The starting design is a 64-residue helical minibinder set against a DUF7693 domain-containing protein from Burkholderiales.

Target sequence: MAGHLAAAEAAALIRELLAGTRALRRAGTGRPLVSVAVGEWAVEAGDATLVFFVDSASIDHVARIRLSDGREAGFADWLSRDGRNPLEFLDDGELVELEQRLHEL

Starting binder: SVVEEFERLKEYLLSQVPGSAKAKLIARQYRGLISEAISAGDYELAEEYYEFFKERAEEILAKQ

Here is the predicted structure of the unmutated complex.
Amino acid sequence: MAGHLAAAEAAALIRELLAGTRALRRAGTGRPLVSVAVGEWAVEAGDATLVFFVDSASIDHVARIRLSDGREAGFADWLSRDGRNPLEFLDDGELVELEQRLHEL
Amino acid sequence: SVVEEFERLKEYLLSQVPGSAKAKLIARQYRGLISEAISAGDYELAEEYYEFFKERAEEILAKQ
């Protein structure tokens, strides 16, 4: 079912959220980011599921992404296969904007 | 220890690029990864995560 989703592809998906070309929604019965002390927190990015790991209501990393085409990857996969995780591809301004968008959900 | 080396490099990095969201992010990420590896008794993995952090810190410092 699933092939590898490269860290750079995951970052490109996140940049689509920032550009407004991919819809961003809180997943299902998810709670607001501000309410998450520690743990996973999921959003829907168009037809993809994007799961963050959160600590103190702040984004720590992307835990995993699952695409509707069946491709899937997680944080450990990105570090071992690609040497970098998706958020490392974003610059300072993009990271600030991403966190703002996620807190507004 | 790897924790002491990490903390020393983190403090240096954050002092050199104050206000950098990226520097704060990677410091937070790798602190968590190193801490989890140590809690699991996987000190080799903790060292590997420290080496990733060091590489990223060096890249950030090289750009300032």

All structures and outcomes here are computed predictions, untested by experiment.

The binder presents its second and third helices to the target. Binder S20, A21 and K22 hydrogen bond to target D92, while binder L25, L33 and F52 cover hydrophobic patches at target L87/L95 and F75/L79. Binder R28, Q29, Y30, R56 and E59 add polar contacts. Each step makes replacements in the incumbent, the best design so far, and a replacement always names a binder position.

## Step 1: Q16K and L33F

Q16, in helix 1, has no lasting target contact; L33, in helix 2, rests on target F75 and L79. After these replacements, the binder is predicted to bind more loosely. No reliable pose emerges to show which is responsible, and both are dropped.

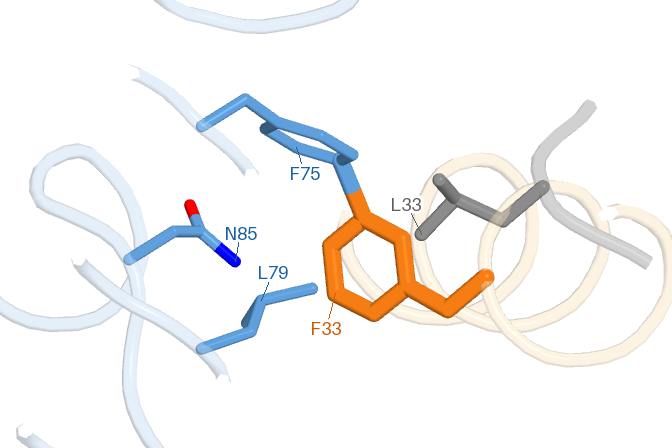
L33F beside target F75, L79 and N85, with the old side chain gray, the new one orange and target residues blue. Here and below, any dashes link polar atoms that lie close in one sampled model; some don't hold up in repeat predictions, and the text doesn't count them.

## Step 2: S20N and R28Y

S20, in the loop before helix 2, hydrogen bonds to target D92, and R28 forms a salt bridge with target D60. The prediction is a large regression from the incumbent. The variant's placement is uncertain, though losing a positive charge beside an aspartate may contribute.

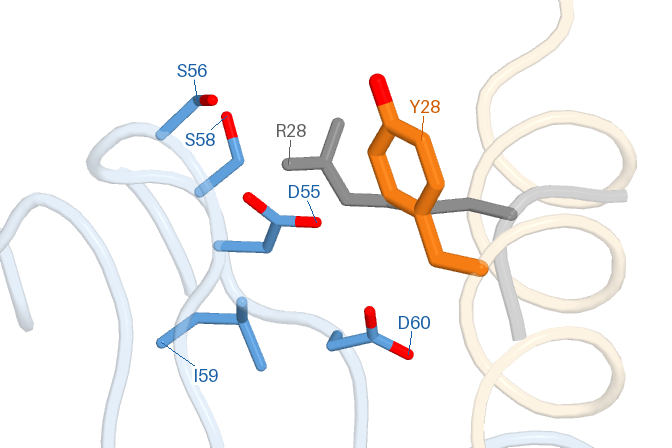
R28Y near target S58, I59 and D60.

## Step 3: K22R and L25F

Early in helix 2, K22 hydrogen bonds to the backbone of target E88 and L90, while L25 lies against target L87 and L95. For this variant, we would expect much weaker binding than the incumbent's. Its contacts are unresolved; either larger side chain might crowd a closely fitted site.

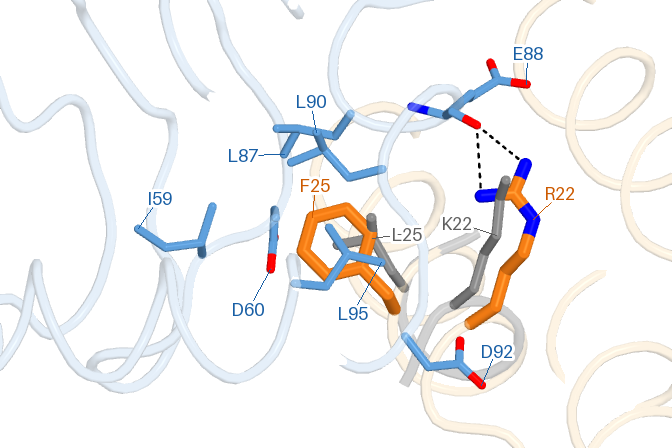
K22R and L25F among target L87, E88, L90, D92 and L95.

## Step 4: A21Q and F52H

A21 bonds to target D92 through its backbone, and F52, in helix 3, touches target L79. The variant's predicted affinity sinks below the incumbent's. There is no dependable pose, but the more polar histidine may be a poorer partner for leucine.

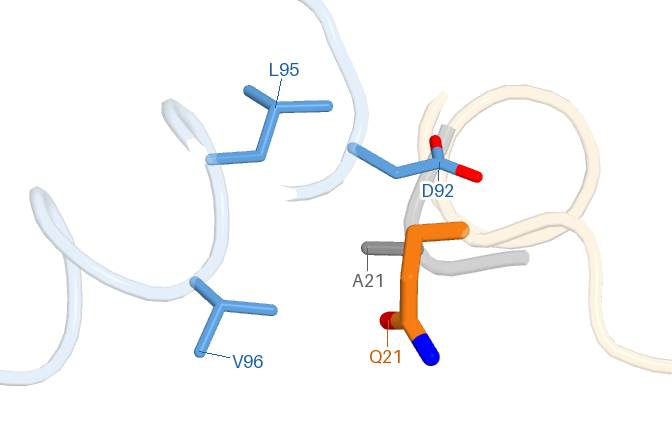
A21Q near target D92, L95 and V96.

## Step 5: R56D and E59I

In helix 3, R56 forms a salt bridge with target E88, and E59 forms one with target R84. After these replacements, the binder is predicted to bind far more loosely. Its position is unclear, but neither original bridge can survive, and aspartate may repel target E88. The starting design remains the incumbent.

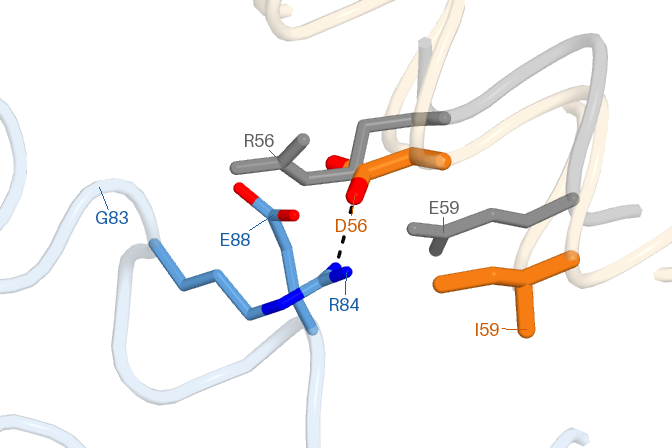
R56D and E59I beside target G83, R84 and E88.

## Step 6: Q29M and R56M

Q29, in helix 2, hydrogen bonds to target N85 and the backbone of target D60. R56 bonds to target E88 and the G83 backbone, but lies near the like charge of target R84. The prediction is a large improvement on the incumbent, and both replacements are carried forward.

M29 lies against target H61, N85 and E88, M56 against target R84 and E88, and binder Y30 gains packing with target E88. Flexible methionines may cover this surface without the cost of stripping water from polar side chains, although their separate contributions are unknown.

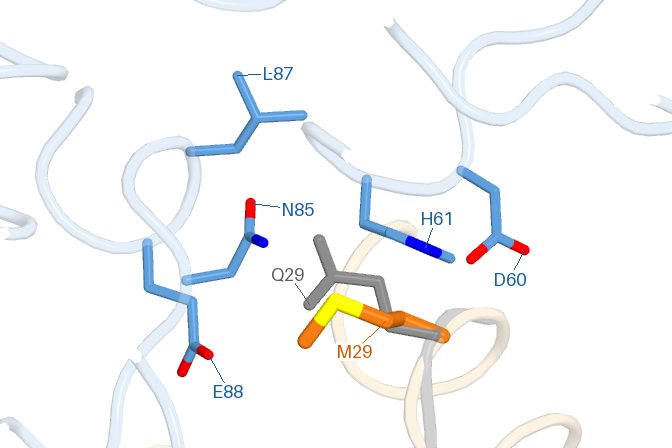
Q29M among target D60, H61, N85 and E88.

## Step 7: A21E and K22R

The backbones of A21 and K22 both hydrogen bond to target D92. For this variant, we would expect much weaker binding than the incumbent's. It cannot be placed reliably. Glutamate may repel target D92, and arginine may fit poorly where lysine reaches the target backbone.

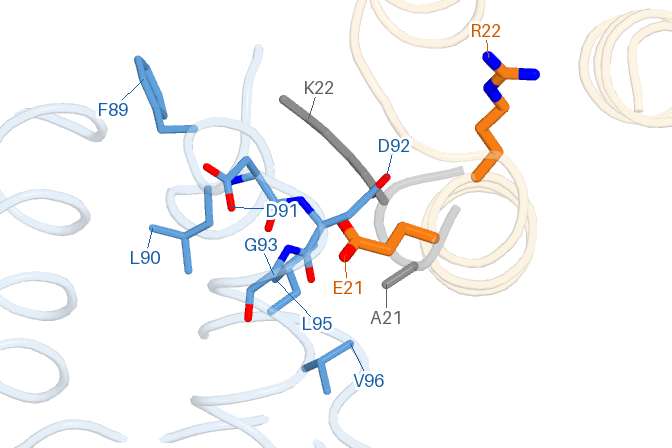
K22R and A21E, laid onto the earlier design's pose, near target L90, D91, D92 and L95.

## Step 8: L33F and M56R

L33 contacts target F75 and L79, and M56 contacts target R84 and E88. The variant's predicted affinity rises above the incumbent's, so the design now carries Q29M and L33F, with arginine restored at 56.

F33 keeps the leucine's partners and adds target H61, while R56 recovers its original contacts. Binder L25 also reaches target D60, and binder Y30 target L79. The broader ring plausibly fills this patch better, but L33F was part of a losing pair in step 1, so any benefit may depend on its companions.

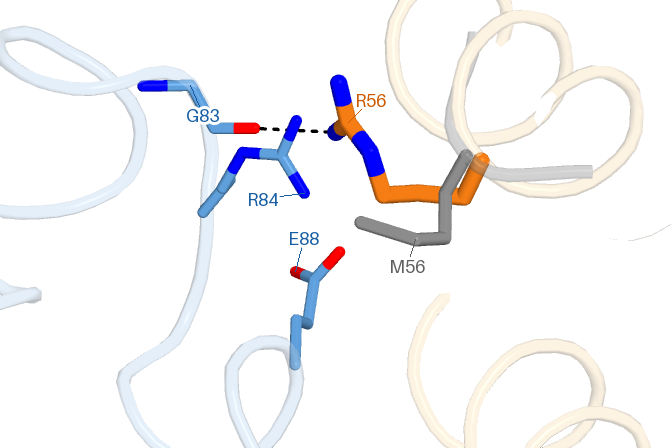
M56R beside target G83, R84 and E88.

## Step 9: K22R and Y30Q

K22 bonds to the backbone of target E88 and L90; Y30 rests on target L79 and hydrogen bonds to target E88. After these replacements, the binder is expected to bind far more loosely.

R22 retains contact with target D92 and L95 but loses both bonds to the target backbone, and Q30 only grazes target E88. Binder L25, I26 and R56 lose packing too. Lysine's compact tip, tyrosine's ring or both probably help seat the wider interface.

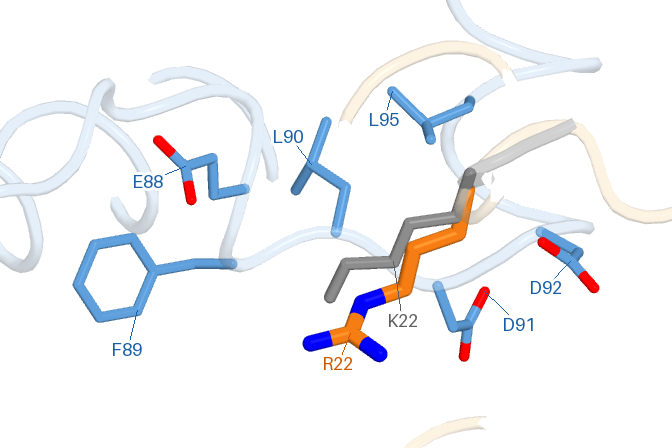
K22R near target E88, L90, D92 and L95.

## Step 10: S20D and F52I

S20 hydrogen bonds to target D92, and F52 now covers target L79 and G83. The computed result is a large regression from the incumbent, with no trustworthy pose. Two neighbouring aspartates may repel, and branched isoleucine may lack the ring's reach.

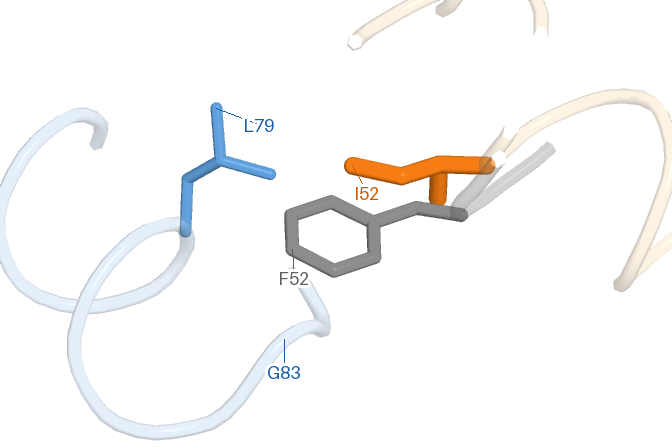
F52I beside target L79 and G83.

## Step 11: Y30W and F52Y

Y30 contacts target L79 and E88, while F52 contacts target L79 and G83. For this variant, we would expect weaker binding than the incumbent's. W30 preserves the tyrosine's contacts, including the hydrogen bond, but Y52 keeps only target G83. Lost packing against target L79 is a plausible cause, though tryptophan's bulk cannot be excluded.

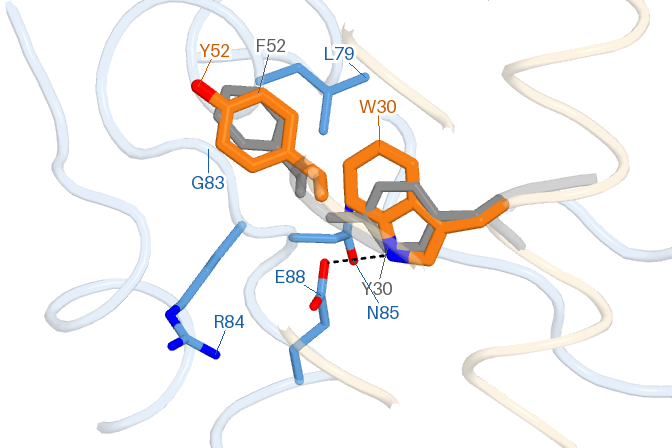
Y30W and F52Y around target L79, G83 and E88.

## Step 12: E7D and K10E

E7 and K10 sit in helix 1, without persistent target contacts. The variant's predicted affinity stays about level with the incumbent's. Neither new residue engages the target, which probably explains why even a charge reversal is tolerated. The incumbent is retained.

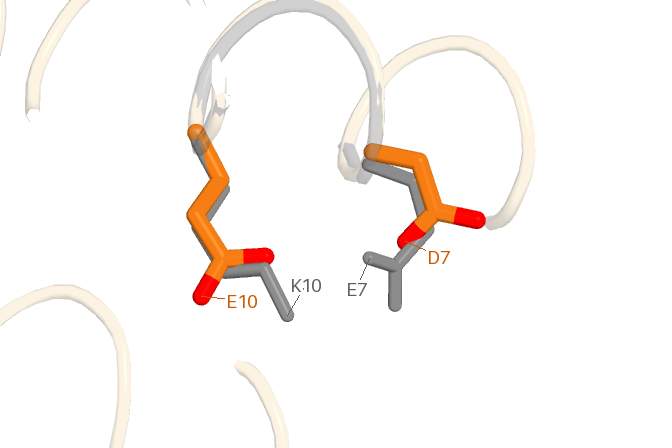
E7D and K10E, with no target residue near enough to draw.

## Step 13: K24I and M29Q

In helix 2, K24 has no regular target partner, while M29 lies against target H61, N85 and E88. After these replacements, the binder is expected to bind far more loosely.

I24 also finds no partner. Q29 regains its original hydrogen bonds but lacks packing against target E88, and binder Y30 and F52 both lose target L79. Together with step 6, this suggests that packing at 29 is worth more than hydrogen bonding, although neither step isolates that position.

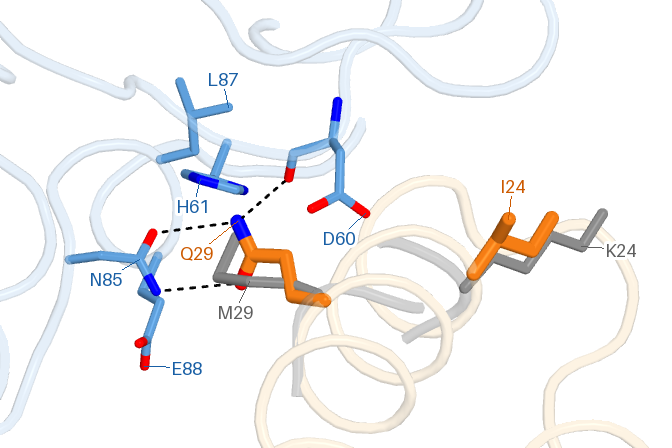
M29Q and K24I with target D60, H61, N85 and E88.

## Step 14: K22N and E36Y

K22 reaches the backbone of target E88 and L90, while E36, farther along helix 2, just brushes target F75. The prediction is a large regression from the incumbent. The new contacts cannot be read, but asparagine is probably too short to replace lysine, and it lacks the charge suited to this acidic region.

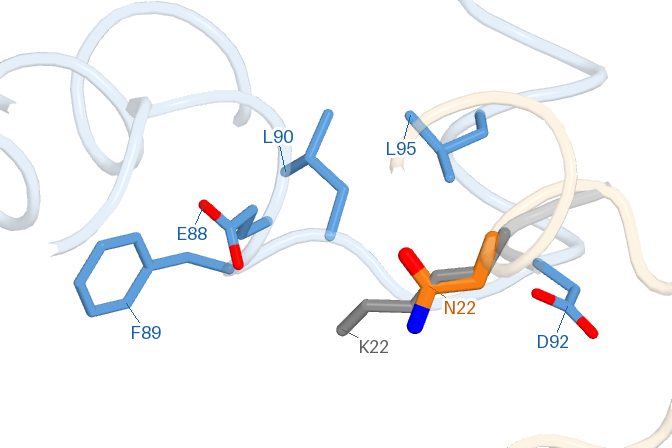
K22N near target E88, L90, D92 and L95.

## Step 15: R56M and E59D

R56 pairs with target E88 while lying close to target R84, the salt bridge partner of binder E59. For this variant, we would expect stronger binding than the incumbent's, and both replacements are kept.

M56 rests against target R84 and E88, and D59 makes no lasting contact. Target R84 instead gains a salt bridge with binder E55 and a hydrogen bond to the backbone of binder F52, while binder L25 loses target D60. Removing the neighbouring positive charge may let target R84 settle against helix 3, and shortening residue 59 may help it change partners.

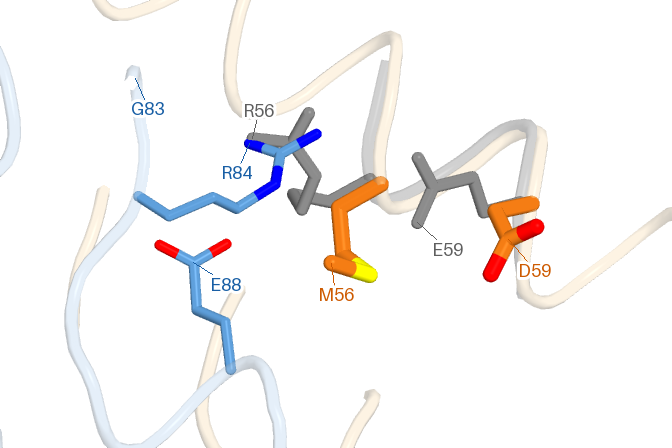
R56M and E59D beside target G83, R84 and E88.

## Step 16: R28N and M56W

R28 now only skims target S58 and D60, while M56 lies against target R84 and E88. The variant's predicted affinity sinks far below the incumbent's. No convincing pose is found; rigid tryptophan may be too bulky for the methionine's place.

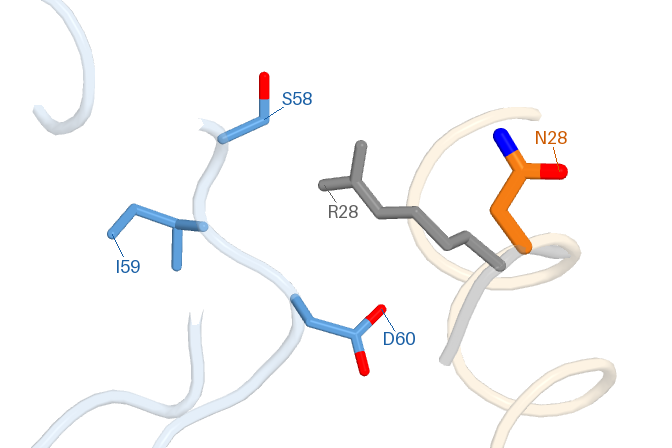
R28N near target S58, I59 and D60.

## Step 17: R28S and M56Q

Again, R28 lightly touches target S58 and D60, and M56 covers target R84 and E88. After these replacements, the binder is predicted to bind far more loosely.

S28 hydrogen bonds to target D60, and Q56 to target R84 and E88. These bonds must compete with water and may not repay the lost methionine packing. The charge of R28 could also matter more than its light contact suggests.

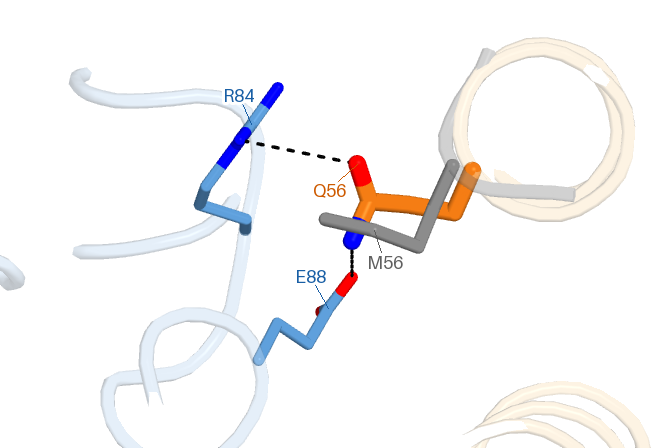
M56Q beside target R84 and E88.

## Step 18: S20N and L25K

S20 bonds to target D92, and L25 sits on target L87 and L95. The computed result is a large regression from the incumbent. The pose is undetermined, but burying lysine against leucines is probably costly, and asparagine may disturb the loop's bond to target D92.

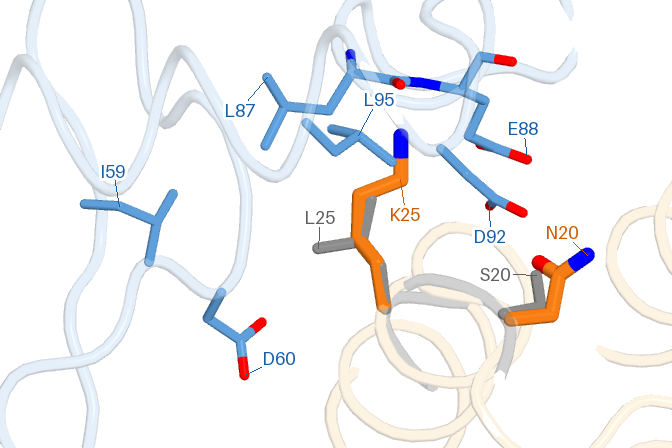
L25K and S20N, laid onto the earlier design's pose, near target L87, D92 and L95.

## Step 19: R28M and F52L

R28 lies at the edge of target S58 and D60. F52 covers target L79 and G83, and its backbone bonds to target R84. For this variant, we would expect much weaker binding than the incumbent's. Without a reliable pose, the lost charge and the lost ring both remain possible causes.

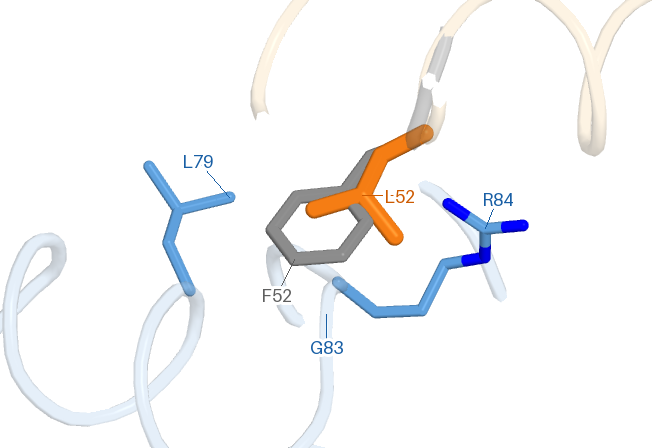
F52L, laid onto the earlier design's pose, beside target L79, G83 and R84.

## What the target asks of a binder

The best design comes from step 15. It carries Q29M, L33F, R56M and E59D, has a confidently modelled interface, and is predicted to bind far better than the start.

Final binder: SVVEEFERLKEYLLSQVPGSAKAKLIARMYRGFISEAISAGDYELAEEYYEFFKEMAEDILAKQ

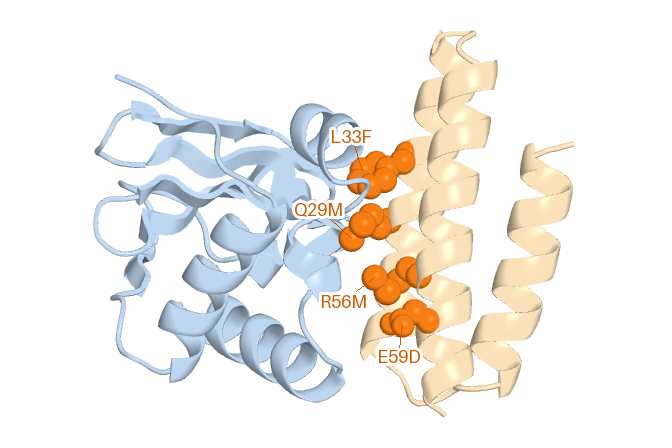
The final complex, with the target pale blue, the binder pale orange and side chains that differ from the start as orange spheres.

The predictions favor a polar anchor beside a broad, largely nonpolar face. The anchor is binder S20, A21 and K22: small residues next to target D92, then a lysine that reaches the backbone of target E88 and L90.

Along the face, they favor leucine at binder position 25 against target L87 and L95, and aromatic binder residues Y30, F33 and F52 around target L79, which binder Y49 also touches. Methionines at binder positions 29 and 56 suit the surface formed by target H61, R84, N85 and E88, despite its polarity. At the rim, binder E55 pairs with target R84, and binder R28 appears worth keeping near target D60.

Because replacements come in pairs, warnings about single residues remain inferences. The predictions disfavor acidic residues beside target D92, arginine or asparagine at binder position 22, bulk or charge at 25, departures from phenylalanine at 52, and trading methionine packing at 29 or 56 for glutamine hydrogen bonds.